# Antibody Fv design against an Undibacterium putative metal-binding protein

A loop cysteine, sitting next to a histidine, marked one edge of the site on this putative metal-binding domain-containing protein from Undibacterium. Most of the remaining site was helical.

Target sequence: MAFAFPSFFHAVSSFFQAQEKIPCFHCDEKMKKNNALMAVFNGESHPVCCHGCLAVLQTIERNGLVSQYLLTKVPASESAGSV

Starting Fv: VH: EVQLVQSGAEVKKPGESLKISCKGSGYSFTSDPIGWVRQMPGKGLEWMGYIKPSNSDTRYSEKFKVQVTISADKSISTAYLQWSSLKASDTAMYYCARQITWGGLSGFLYVWGQGTLVTVSS VL: DIVMTQTPLSLSVTPGQPASISCRSSQSLLNENDINLLHWYLQKPGQSPQLLIYEGSNRLSGVPDRFSGSGSGTDFTLKISRVEAEDVGVYYCMQSLQRPLTFGQGTKVEIK

The predicted pose of the binder on its target:
């Protein structure tokens, strides 16, 4: 059984992804994927919850503070998830 | 959704103490400092200071340094502004806001609470 | 402390007409990266202030494009190309180059 290209499978997958809540890269606010704004930061695209958090990432990058900022964004392991 | 909710309006007499609160909700409270801004009736905005809830690092405008205490309790995602002895001249609207401060960058205020009106009268 | 001076302190504008607000600082607001640490806020009647423009000319991405910021160093301008009823309120500039952060006195914009 192969998951081929059919438009139905792609549409269903996109719908479920649109309902998934993901954290804002800056402040960890949970938001629907389709509602996220996308900020380019350190050469990568990151989801953010609002225009303010987008502006925060942009000003951090423009002021040469990316490395310092990323040190505060120690990746949470899957086992270290918080309630 | 409202990320910063401030405590309700206060009517006080001179000499009384007061502690007003700013509760963060729906985001990681330690992701930003919380700044405090005063607006006296009919007047402009005055930055009072900020606190970094992660480590309690607190910075004050010199004007306010001995007049108020800024504090936070990160376990309940709440910042506070506090007077030990109110004066009539403390009558104002007080706002909390998420403020960027990063490295040497003292940044802008970008998410604001609704404000707490404090009225001090005899 | 860096002193921020706004002019005019009050504007009465016919709907659809442009408005221009000047902000002057007592010293240059350029940091070592040649970025102007000057920001513009709007406080609508009965509301909290809201950020409109950061770092001189960067419009917050939800703010209408009729708002623009310009200038550098000590002299900055906020322009509204066509004033609408929802633009009524008090506009403030603020510097973040050094503590304490300081605001201009505010410019009240009204519809006439």
């Amino acid at each position: 059984m192969a998951f081929a290209f059919p438009s139905f499978f792609h549409a269903v997958s996109s719908f479920f992804q649109a309902q998934e809540k993901i954290p804002c890269f800056h402040c960890d606010e949970k938001m629907k994927k389709n509602n996220a704004l996308m900020a380019v930061f350190n050469g990568e695209s990151h989801p953010v919850c609002c225009h303010g958090c987008l502006a925060v990432l942009q000003t951090i990058e423009r002021n040469g503070l990316v490395s310092q900022y990323l040190l505060t964004k120690v990746p949470a392991s899957e086992s270290a998830g918080s309630v | 959704e409202v990320q910063l909710v401030q405590s309700g309006a206060e009517v006080k007499k001179p000499g009384e103490s007061l502690k007003i609160s700013c509760k963060g909700s729906g985001y990681s409270f330690t992701s930003d400092p919380i700044g405090w801004v005063r607006q006296m009736p009919g007047k402009g905005l005055e930055w009072m200071g900020y606190i970094k809830p992660s480590n309690s690092d607190t910075r004050y405008s010199e004007k306010f340094k001995v007049q108020v205490t800024i504090s936070a309790d990160k376990s309940i995602s709440t910042a506070y502004l506090q007077w030990s002895s109110l004066k009539a001249s403390d009558t104002a609207m007080y706002y909390c806001a998420r403020q960027i401060t990063w490295g040497g960058l003292s940044g802008f205020l970008y998410v604001w609470g609704q404000g707490t009106l404090v009225t001090v009268s005899s | 402390d860096i002193v921020m001076t706004q002019t005019p302190l009050s504007l009465s504008v016919t709907p659809g007409q442009p408005a221009s607000i000047s902000c002057r600082s007592s010293q240059s607001l350029l940091n070592e990266n040649d970025i102007n640490l000057l920001h513009w806020y709007l406080q609508k009647p009965g509301q909290s202030p809201q950020l409109l423009i950061y770092e001189g000319s960067n419009r917050l991405s939800g703010v209408p494009d009729r708002f623009s910021g310009s200038g550098s160093g000590t002299d900055f301008t906020l322009k509204i190309s066509r004033v609408e009823a929802e633009d009524v309120g008090v506009y403030y500039c603020m510097q973040s180059l050094q503590r304490p952060l300081t605001f201009g006195q505010g410019t009240k914009v009204e519809i006439k």

All structures and outcomes here were predicted computationally, and none was tested experimentally. Numbering runs sequentially along each chain rather than by an antibody scheme. Binder residues are marked HC (heavy chain) or LC (light chain), and unmarked residues belong to the target.

In the starting design, CDR-H1 lay against the loop carrying His26 and Cys27, CDR-H3 covered the helical surface from Gly52 to Thr72, and the light chain reached from His51 to Asn63. Each mutant was built from, and compared with, the best design so far, called the incumbent.

## 1. HC S31R and LC L37E

HC S31R with LC L37E outperformed the starting design in silico. HC Ser31 had rested against Cys27, whereas the longer arginine hydrogen-bonded to the His26 backbone, Tyr69 and Thr72, despite lying near the positive Lys73. LC Glu37 only grazed Asn63. Bridging the loop and helix was the likelier source of the gain, though neither mutation was tested alone. Both were carried forward.

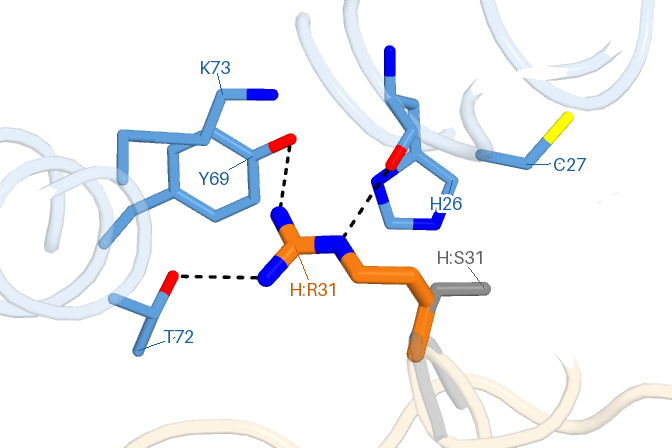
HC S31R, with the old side chain gray, the new one orange, and target His26, Cys27, Tyr69, Thr72 and Lys73 blue. Only one of the repeated predictions is pictured each time, with dashes for its possible hydrogen bonds; the text goes by what most predictions agree on, which may be fewer bonds.

## 2. HC G103L and LC Y54D

With HC G103L and LC Y54D, predicted binding was essentially unchanged. HC Leu103 in CDR-H3 packed against Leu65 and Gln68, which the glycine had hardly reached. In the framework, LC Asp54 traded the tyrosine's Ala55 packing and Gln58 hydrogen bond for a salt bridge to Arg62. Gains and losses may have cancelled, and the incumbent stayed.

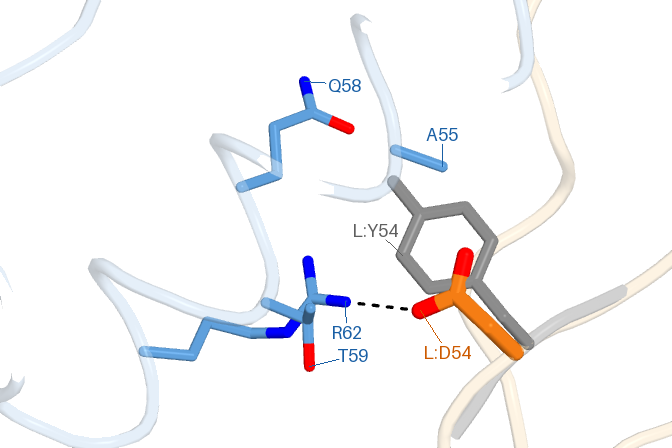
LC Y54D beside target Ala55, Gln58, Thr59 and Arg62.

## 3. HC R31L and LC Y54R

The mutant carrying HC R31L and LC Y54R underperformed in silico and was dropped. HC Leu31 lay against His26 and Cys27 but could not replace the arginine's hydrogen bonds, and HC Asp32 lost its bond to His26. LC Arg54 hydrogen-bonded to Gln58 and Thr59 but brought positive charge close to Arg62. Either the lost bonds or the repulsion could have been responsible.

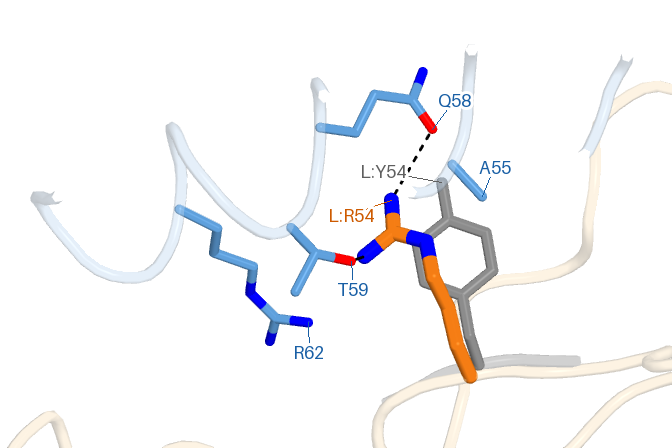
LC Y54R with target Ala55, Gln58, Thr59 and Arg62.

## 4. HC S28L and R31F, LC N31L and S61H

Combining HC S28L and R31F with LC N31L and S61H weakened predicted binding, so none was kept. HC Leu28 lost the serine's hydrogen bonds to the Cys27 backbone and Asp28. HC Phe31 merely brushed Thr72, and LC Leu31 gave up the bond to Asn63, while LC His61 still engaged His51. Replacing hydrogen-bonding groups with hydrophobic ones that found little to cover probably explained the decline.

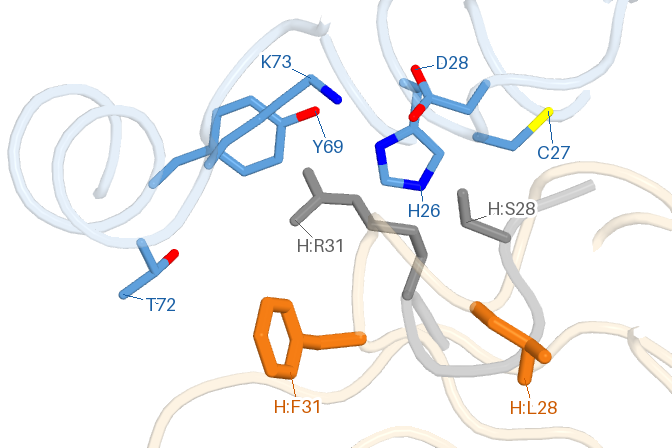
HC R31F and S28L near target His26, Cys27, Asp28, Tyr69 and Thr72.

## 5. HC G103K, LC E55R, L60I and S61N

Predicted binding was far weaker with HC G103K plus LC E55R, L60I and S61N, and the incumbent remained. The complex could not be modelled reliably, so only the old contacts offered clues. LC Glu55 had formed a salt bridge with Arg62 and hydrogen bonds to Thr59 and Asn63, and an arginine there would plausibly repel Arg62. However, LC Leu60 and LC Ser61, the partners of His51, changed too.

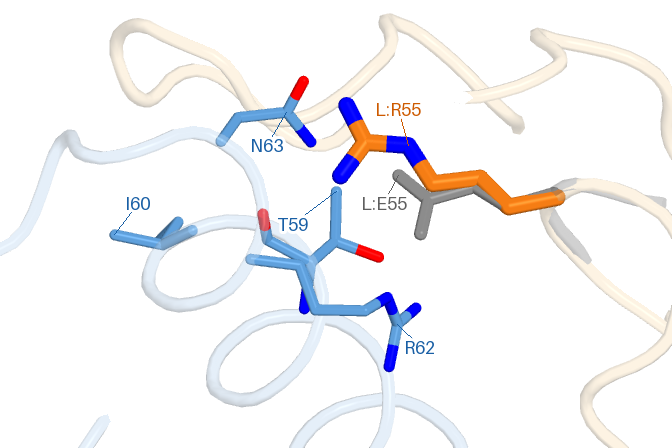
LC E55R, laid onto the earlier design's pose, with target Thr59, Ile60, Arg62 and Asn63.

## 6. LC N58Y and R99E

LC N58Y and R99E roughly matched the incumbent in silico and were not retained. LC Tyr58 in CDR-H2's light-chain counterpart, CDR-L2, leaned on Arg62, which the asparagine had only skimmed. LC position 99 had no lasting target contact with either charge. The added packing brought no evident benefit in this pairing.

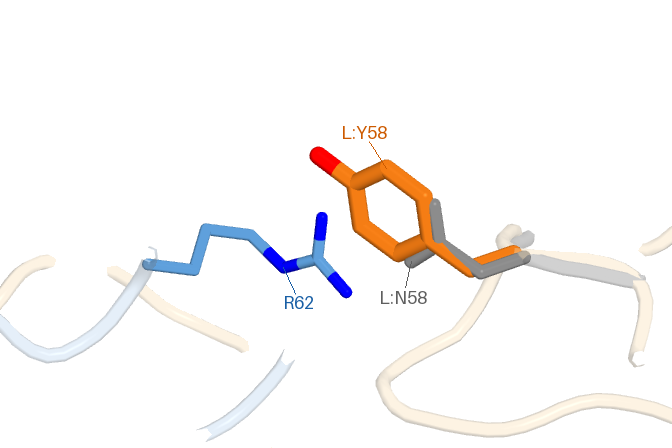
LC N58Y next to target Arg62.

## 7. HC R31V and F108Q, LC E37D and E55D

HC R31V and F108Q with LC E37D and E55D underperformed by a wide margin in silico and were discarded. HC Val31 touched Cys27 but lacked the arginine's hydrogen bonds. HC Gln108 bonded to Thr59 in place of aromatic packing across Ala55, Val56 and Thr59. The shorter LC Asp55 kept the Arg62 salt bridge but lost Thr59 and Asn63, and LC Asp37 made no stable contact. Several losses probably added up.

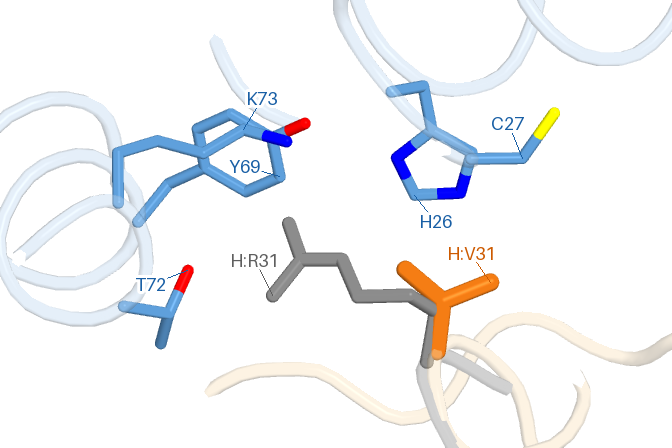
HC R31V among target His26, Cys27, Tyr69, Thr72 and Lys73.

## 8. HC R31Q and W102V

HC R31Q and W102V gave stronger predicted binding, and this mutant became the incumbent. HC Gln31 packed against His26, giving up the arginine's hydrogen bonds along with its charge near Lys73. HC Val102 kept the tryptophan's contacts with Ile60, Gln68 and Tyr69 and exchanged Thr72 for Leu65. The compact, branched side chain may have fitted this largely hydrophobic patch better, although the mutations were not separated.

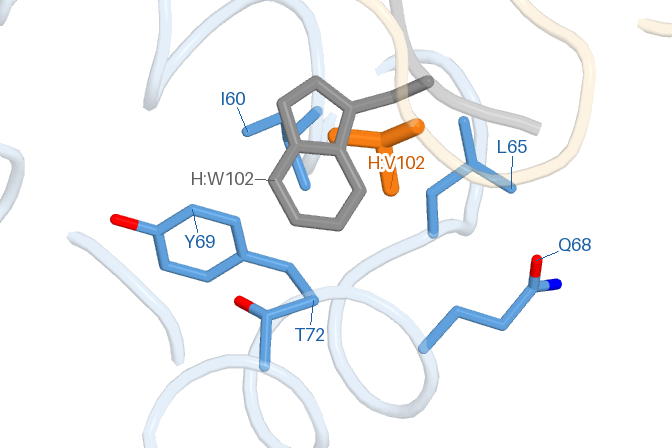
HC W102V against target Ile60, Leu65, Gln68, Tyr69 and Thr72.

## 9. LC Y54G and E55L

After LC Y54G and E55L, predicted binding was much weaker, and the pair was rejected. No dependable pose emerged. Glycine removed the side chain that had met Ala55 and Gln58, while leucine could reproduce neither the glutamate's salt bridge to Arg62 nor its hydrogen bond to Asn63. This stretch of helix seemed to need polar partners.

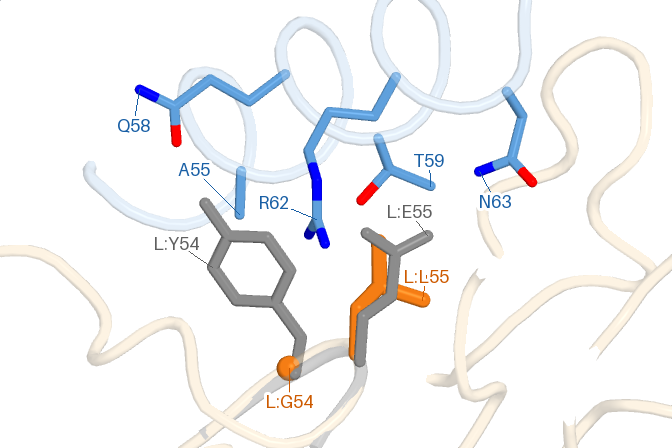
LC E55L and Y54G, superimposed on the earlier design's pose, with target Ala55, Gln58, Thr59, Arg62 and Asn63.

## 10. HC L105K, F108M and Y110E, LC Y54M

A mutant with HC L105K, F108M and Y110E plus LC Y54M greatly underperformed in silico and was set aside. Its placement on the target was too uncertain to interpret. In the incumbent, HC Leu105 covered Leu65, HC Phe108 covered Ala55, Val56 and Thr59, and HC Tyr110 lay over Gly52, Cys53 and Val56 while bonding to His26. Burying charges against this mostly nonpolar surface was likely costly, as was losing the aromatic rings.

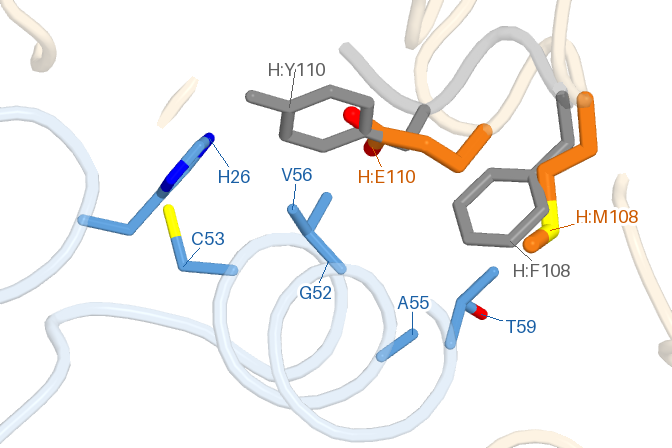
HC Y110E and F108M with target His26, Gly52, Cys53, Ala55, Val56 and Thr59.

## 11. HC Q31R, Q99L and V102W, LC E37S

HC Q31R, Q99L and V102W with LC E37S led to weaker predicted binding, leaving the incumbent in place. HC Arg31 regained its hydrogen bonds, still close to Lys73. HC Trp102 picked up Thr72 but lost Leu65 and Gln68. Neither HC Leu99 nor LC Ser37 held a target contact. The result was consistent with a preference for HC Val102 without isolating it.

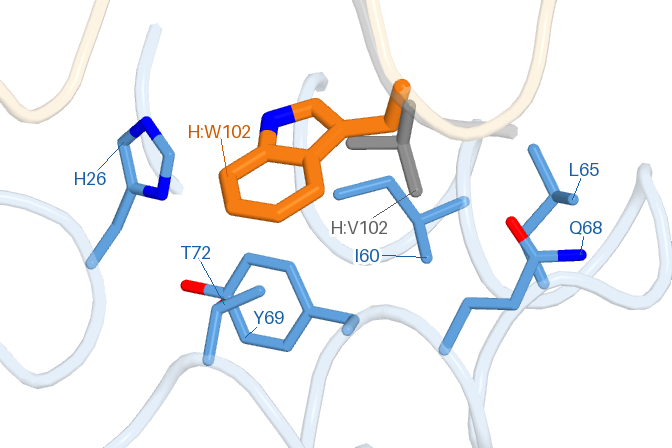
HC V102W near target Ile60, Leu65, Gln68, Tyr69 and Thr72.

## 12. HC G26D and S28A

HC G26D and S28A left predicted binding about level and were not adopted. HC Asp26 lost the glycine's faint contacts with the strand from Asp28 to Lys30, and HC Ala28 lost the hydrogen bonds to Cys27 and Asp28. New contacts, including HC Ser25 with Glu29 and HC Val2 with Cys49, may have compensated. The bonds made by HC Ser28 thus appeared dispensable here.

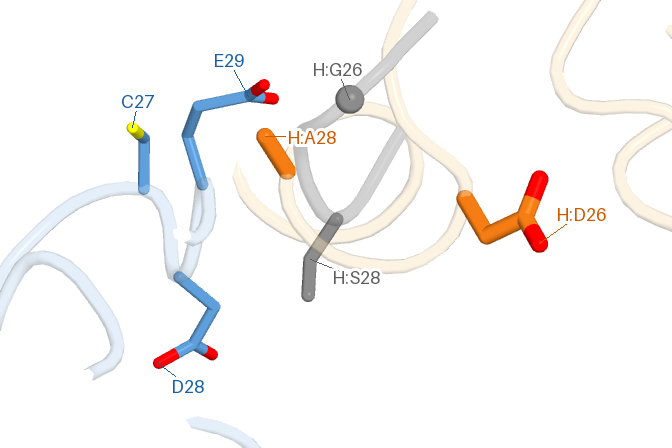
HC S28A and G26D beside target Cys27, Asp28 and Glu29.

## 13. HC V102G and L105F

Together, HC V102G and L105F underperformed the incumbent in silico, and neither was kept. HC Gly102 scarcely reached Leu65 and abandoned Ile60, Gln68 and Tyr69. HC Phe105 spread beyond Leu65 onto Thr59 and Asn63, but this apparently did not make up for the missing valine. Smallness alone did not seem to be what HC position 102 required.

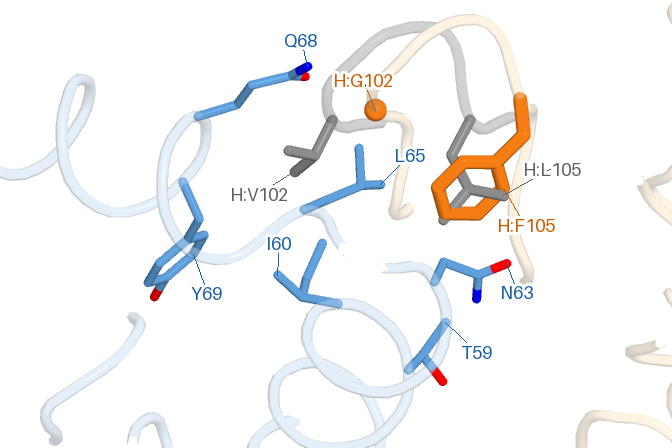
HC L105F and V102G with target Thr59, Ile60, Asn63, Leu65, Gln68 and Tyr69.

## 14. HC Y27R and I100N, LC N31L and S61Q

Predicted binding became far weaker with HC Y27R and I100N plus LC N31L and S61Q, so the incumbent stood. HC Arg27 left Cys27 for Ser79, and the backbone bond between HC Ser28 and Cys27 disappeared. HC Asn100 kept Val56 but lost Ile60, placing a polar amide on a hydrophobic surface. LC Leu31 forfeited the Asn63 hydrogen bond, while LC Gln61 stayed on His51. The damage may have been spread over several sites.

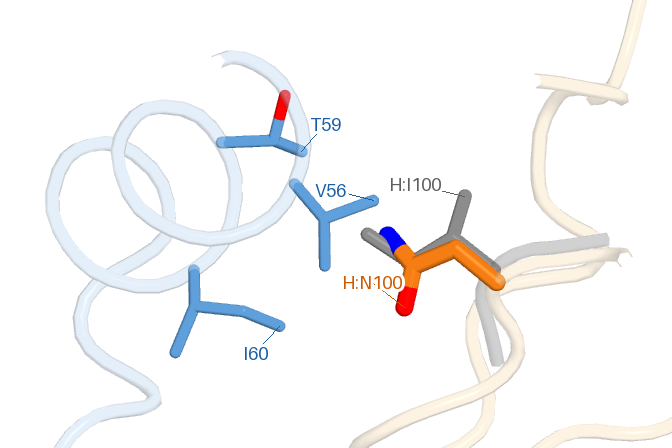
HC I100N facing target Val56, Thr59 and Ile60.

## 15. HC Q31R, P33A and I100L, LC N58Q

HC Q31R, P33A and I100L with LC N58Q outperformed the incumbent in silico, and all were carried forward. HC Arg31 now formed a salt bridge with Asp28 as well as hydrogen bonds to His26 and Thr72, perhaps offsetting its proximity to Lys73. HC Leu100 shifted from Val56 to Thr59 while keeping Ile60, and LC Gln58 packed against Arg62. HC Ala33 had no persistent target contact, so any effect was presumably indirect. No single mutation could be credited.

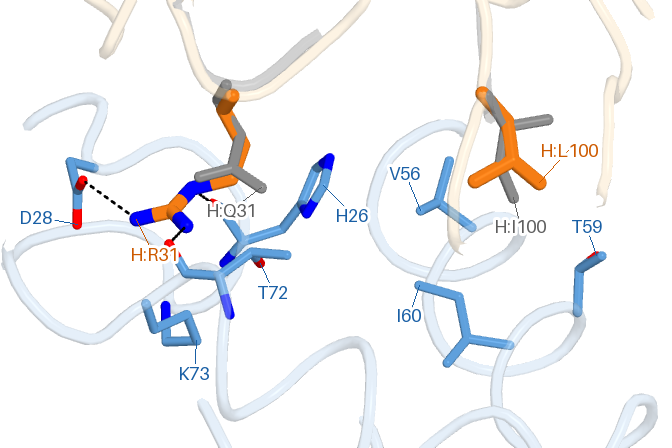
HC Q31R and I100L with target His26, Asp28, Val56, Thr59, Ile60, Thr72 and Lys73.

## 16. HC V102W and LC Q58N

With HC V102W and LC Q58N, predicted binding was weaker, and the mutant was dropped. HC Trp102 rested on Tyr69 and Thr72 but no longer covered Ile60, Leu65 or Gln68. LC Asn58 hydrogen-bonded to Arg62 instead of packing against it, and LC Gly62 lost its backbone bond to His51. A poorer fit of the bulky indole was again a plausible cause.

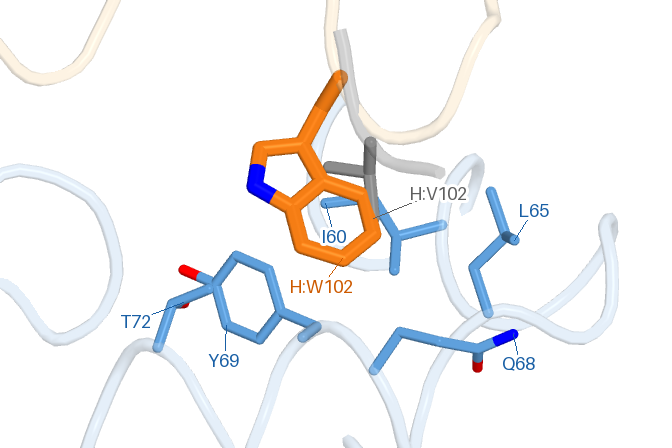
HC V102W alongside target Ile60, Leu65, Gln68, Tyr69 and Thr72.

## 17. HC A33P, L100I and V102W, LC Q58Y

The combination of HC A33P, L100I and V102W with LC Q58Y underperformed in silico and was not kept. HC Ile100 added Val56, LC Tyr58 stayed against Arg62, and HC Pro33 remained off the target. HC Trp102 again exchanged Leu65 and Gln68 for Thr72, while HC Arg31 gained Tyr69 and Cys27 but lost the Asp28 salt bridge. Those losses may have outweighed the added contacts.

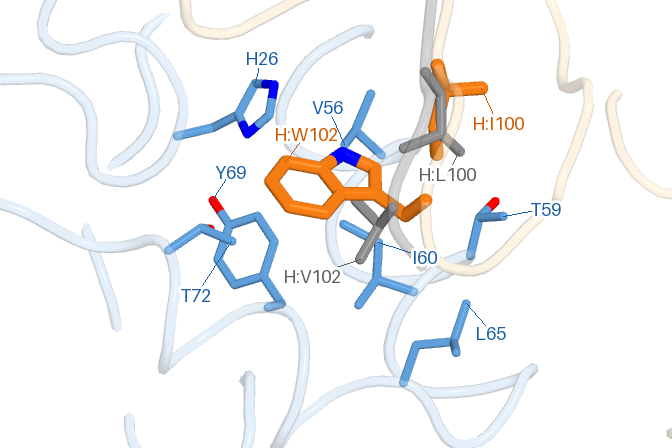
HC V102W and L100I near target Val56, Thr59, Ile60, Leu65, Tyr69 and Thr72.

## The final design and what the target favored

Mutant 15 was the best overall. It differed from the start by HC S31R, P33A, I100L and W102V and by LC L37E and N58Q. Its predicted binding was far stronger than that of the starting design, and its interface was modelled with moderate confidence.

Final Fv: VH: EVQLVQSGAEVKKPGESLKISCKGSGYSFTRDAIGWVRQMPGKGLEWMGYIKPSNSDTRYSEKFKVQVTISADKSISTAYLQWSSLKASDTAMYYCARQLTVGGLSGFLYVWGQGTLVTVSS VL: DIVMTQTPLSLSVTPGQPASISCRSSQSLLNENDINELHWYLQKPGQSPQLLIYEGSQRLSGVPDRFSGSGSGTDFTLKISRVEAEDVGVYYCMQSLQRPLTFGQGTKVEIK

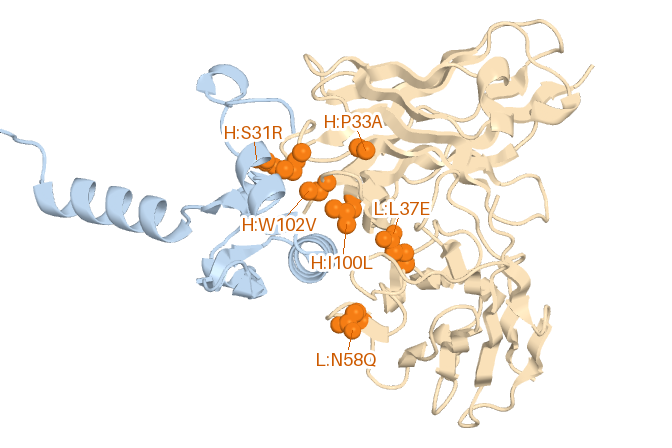
The whole final complex, with the target pale blue, the binder pale orange and side chains that differ from the start shown as orange spheres.

Because mutations always came in groups, preferences at single positions remained inferences. The predictions favored a hydrophobic CDR-H3 over the helical surface: aliphatic HC Leu100, HC Val102 and HC Leu105 around Ile60 and Leu65, and aromatic HC Phe108 and HC Tyr110 around Val56.

Around that core they favored polar partners. LC Glu55 had the charge and reach to engage Arg62 and Asn63, supported by LC Asn31 and LC Asn33 on Asn63, while LC Ser61 bonded to His51. At the cysteine loop, the better designs kept HC Tyr27 against Cys27 and had a long polar side chain, arginine or glutamine, at HC position 31.

The predictions disfavored designs that put charged or polar groups into the CDR-H3 core, used tryptophan or glycine in place of HC Val102, placed hydrophobic residues at position 31 of either chain, or shortened, neutralized or reversed the charge-bearing side chain of LC Glu55.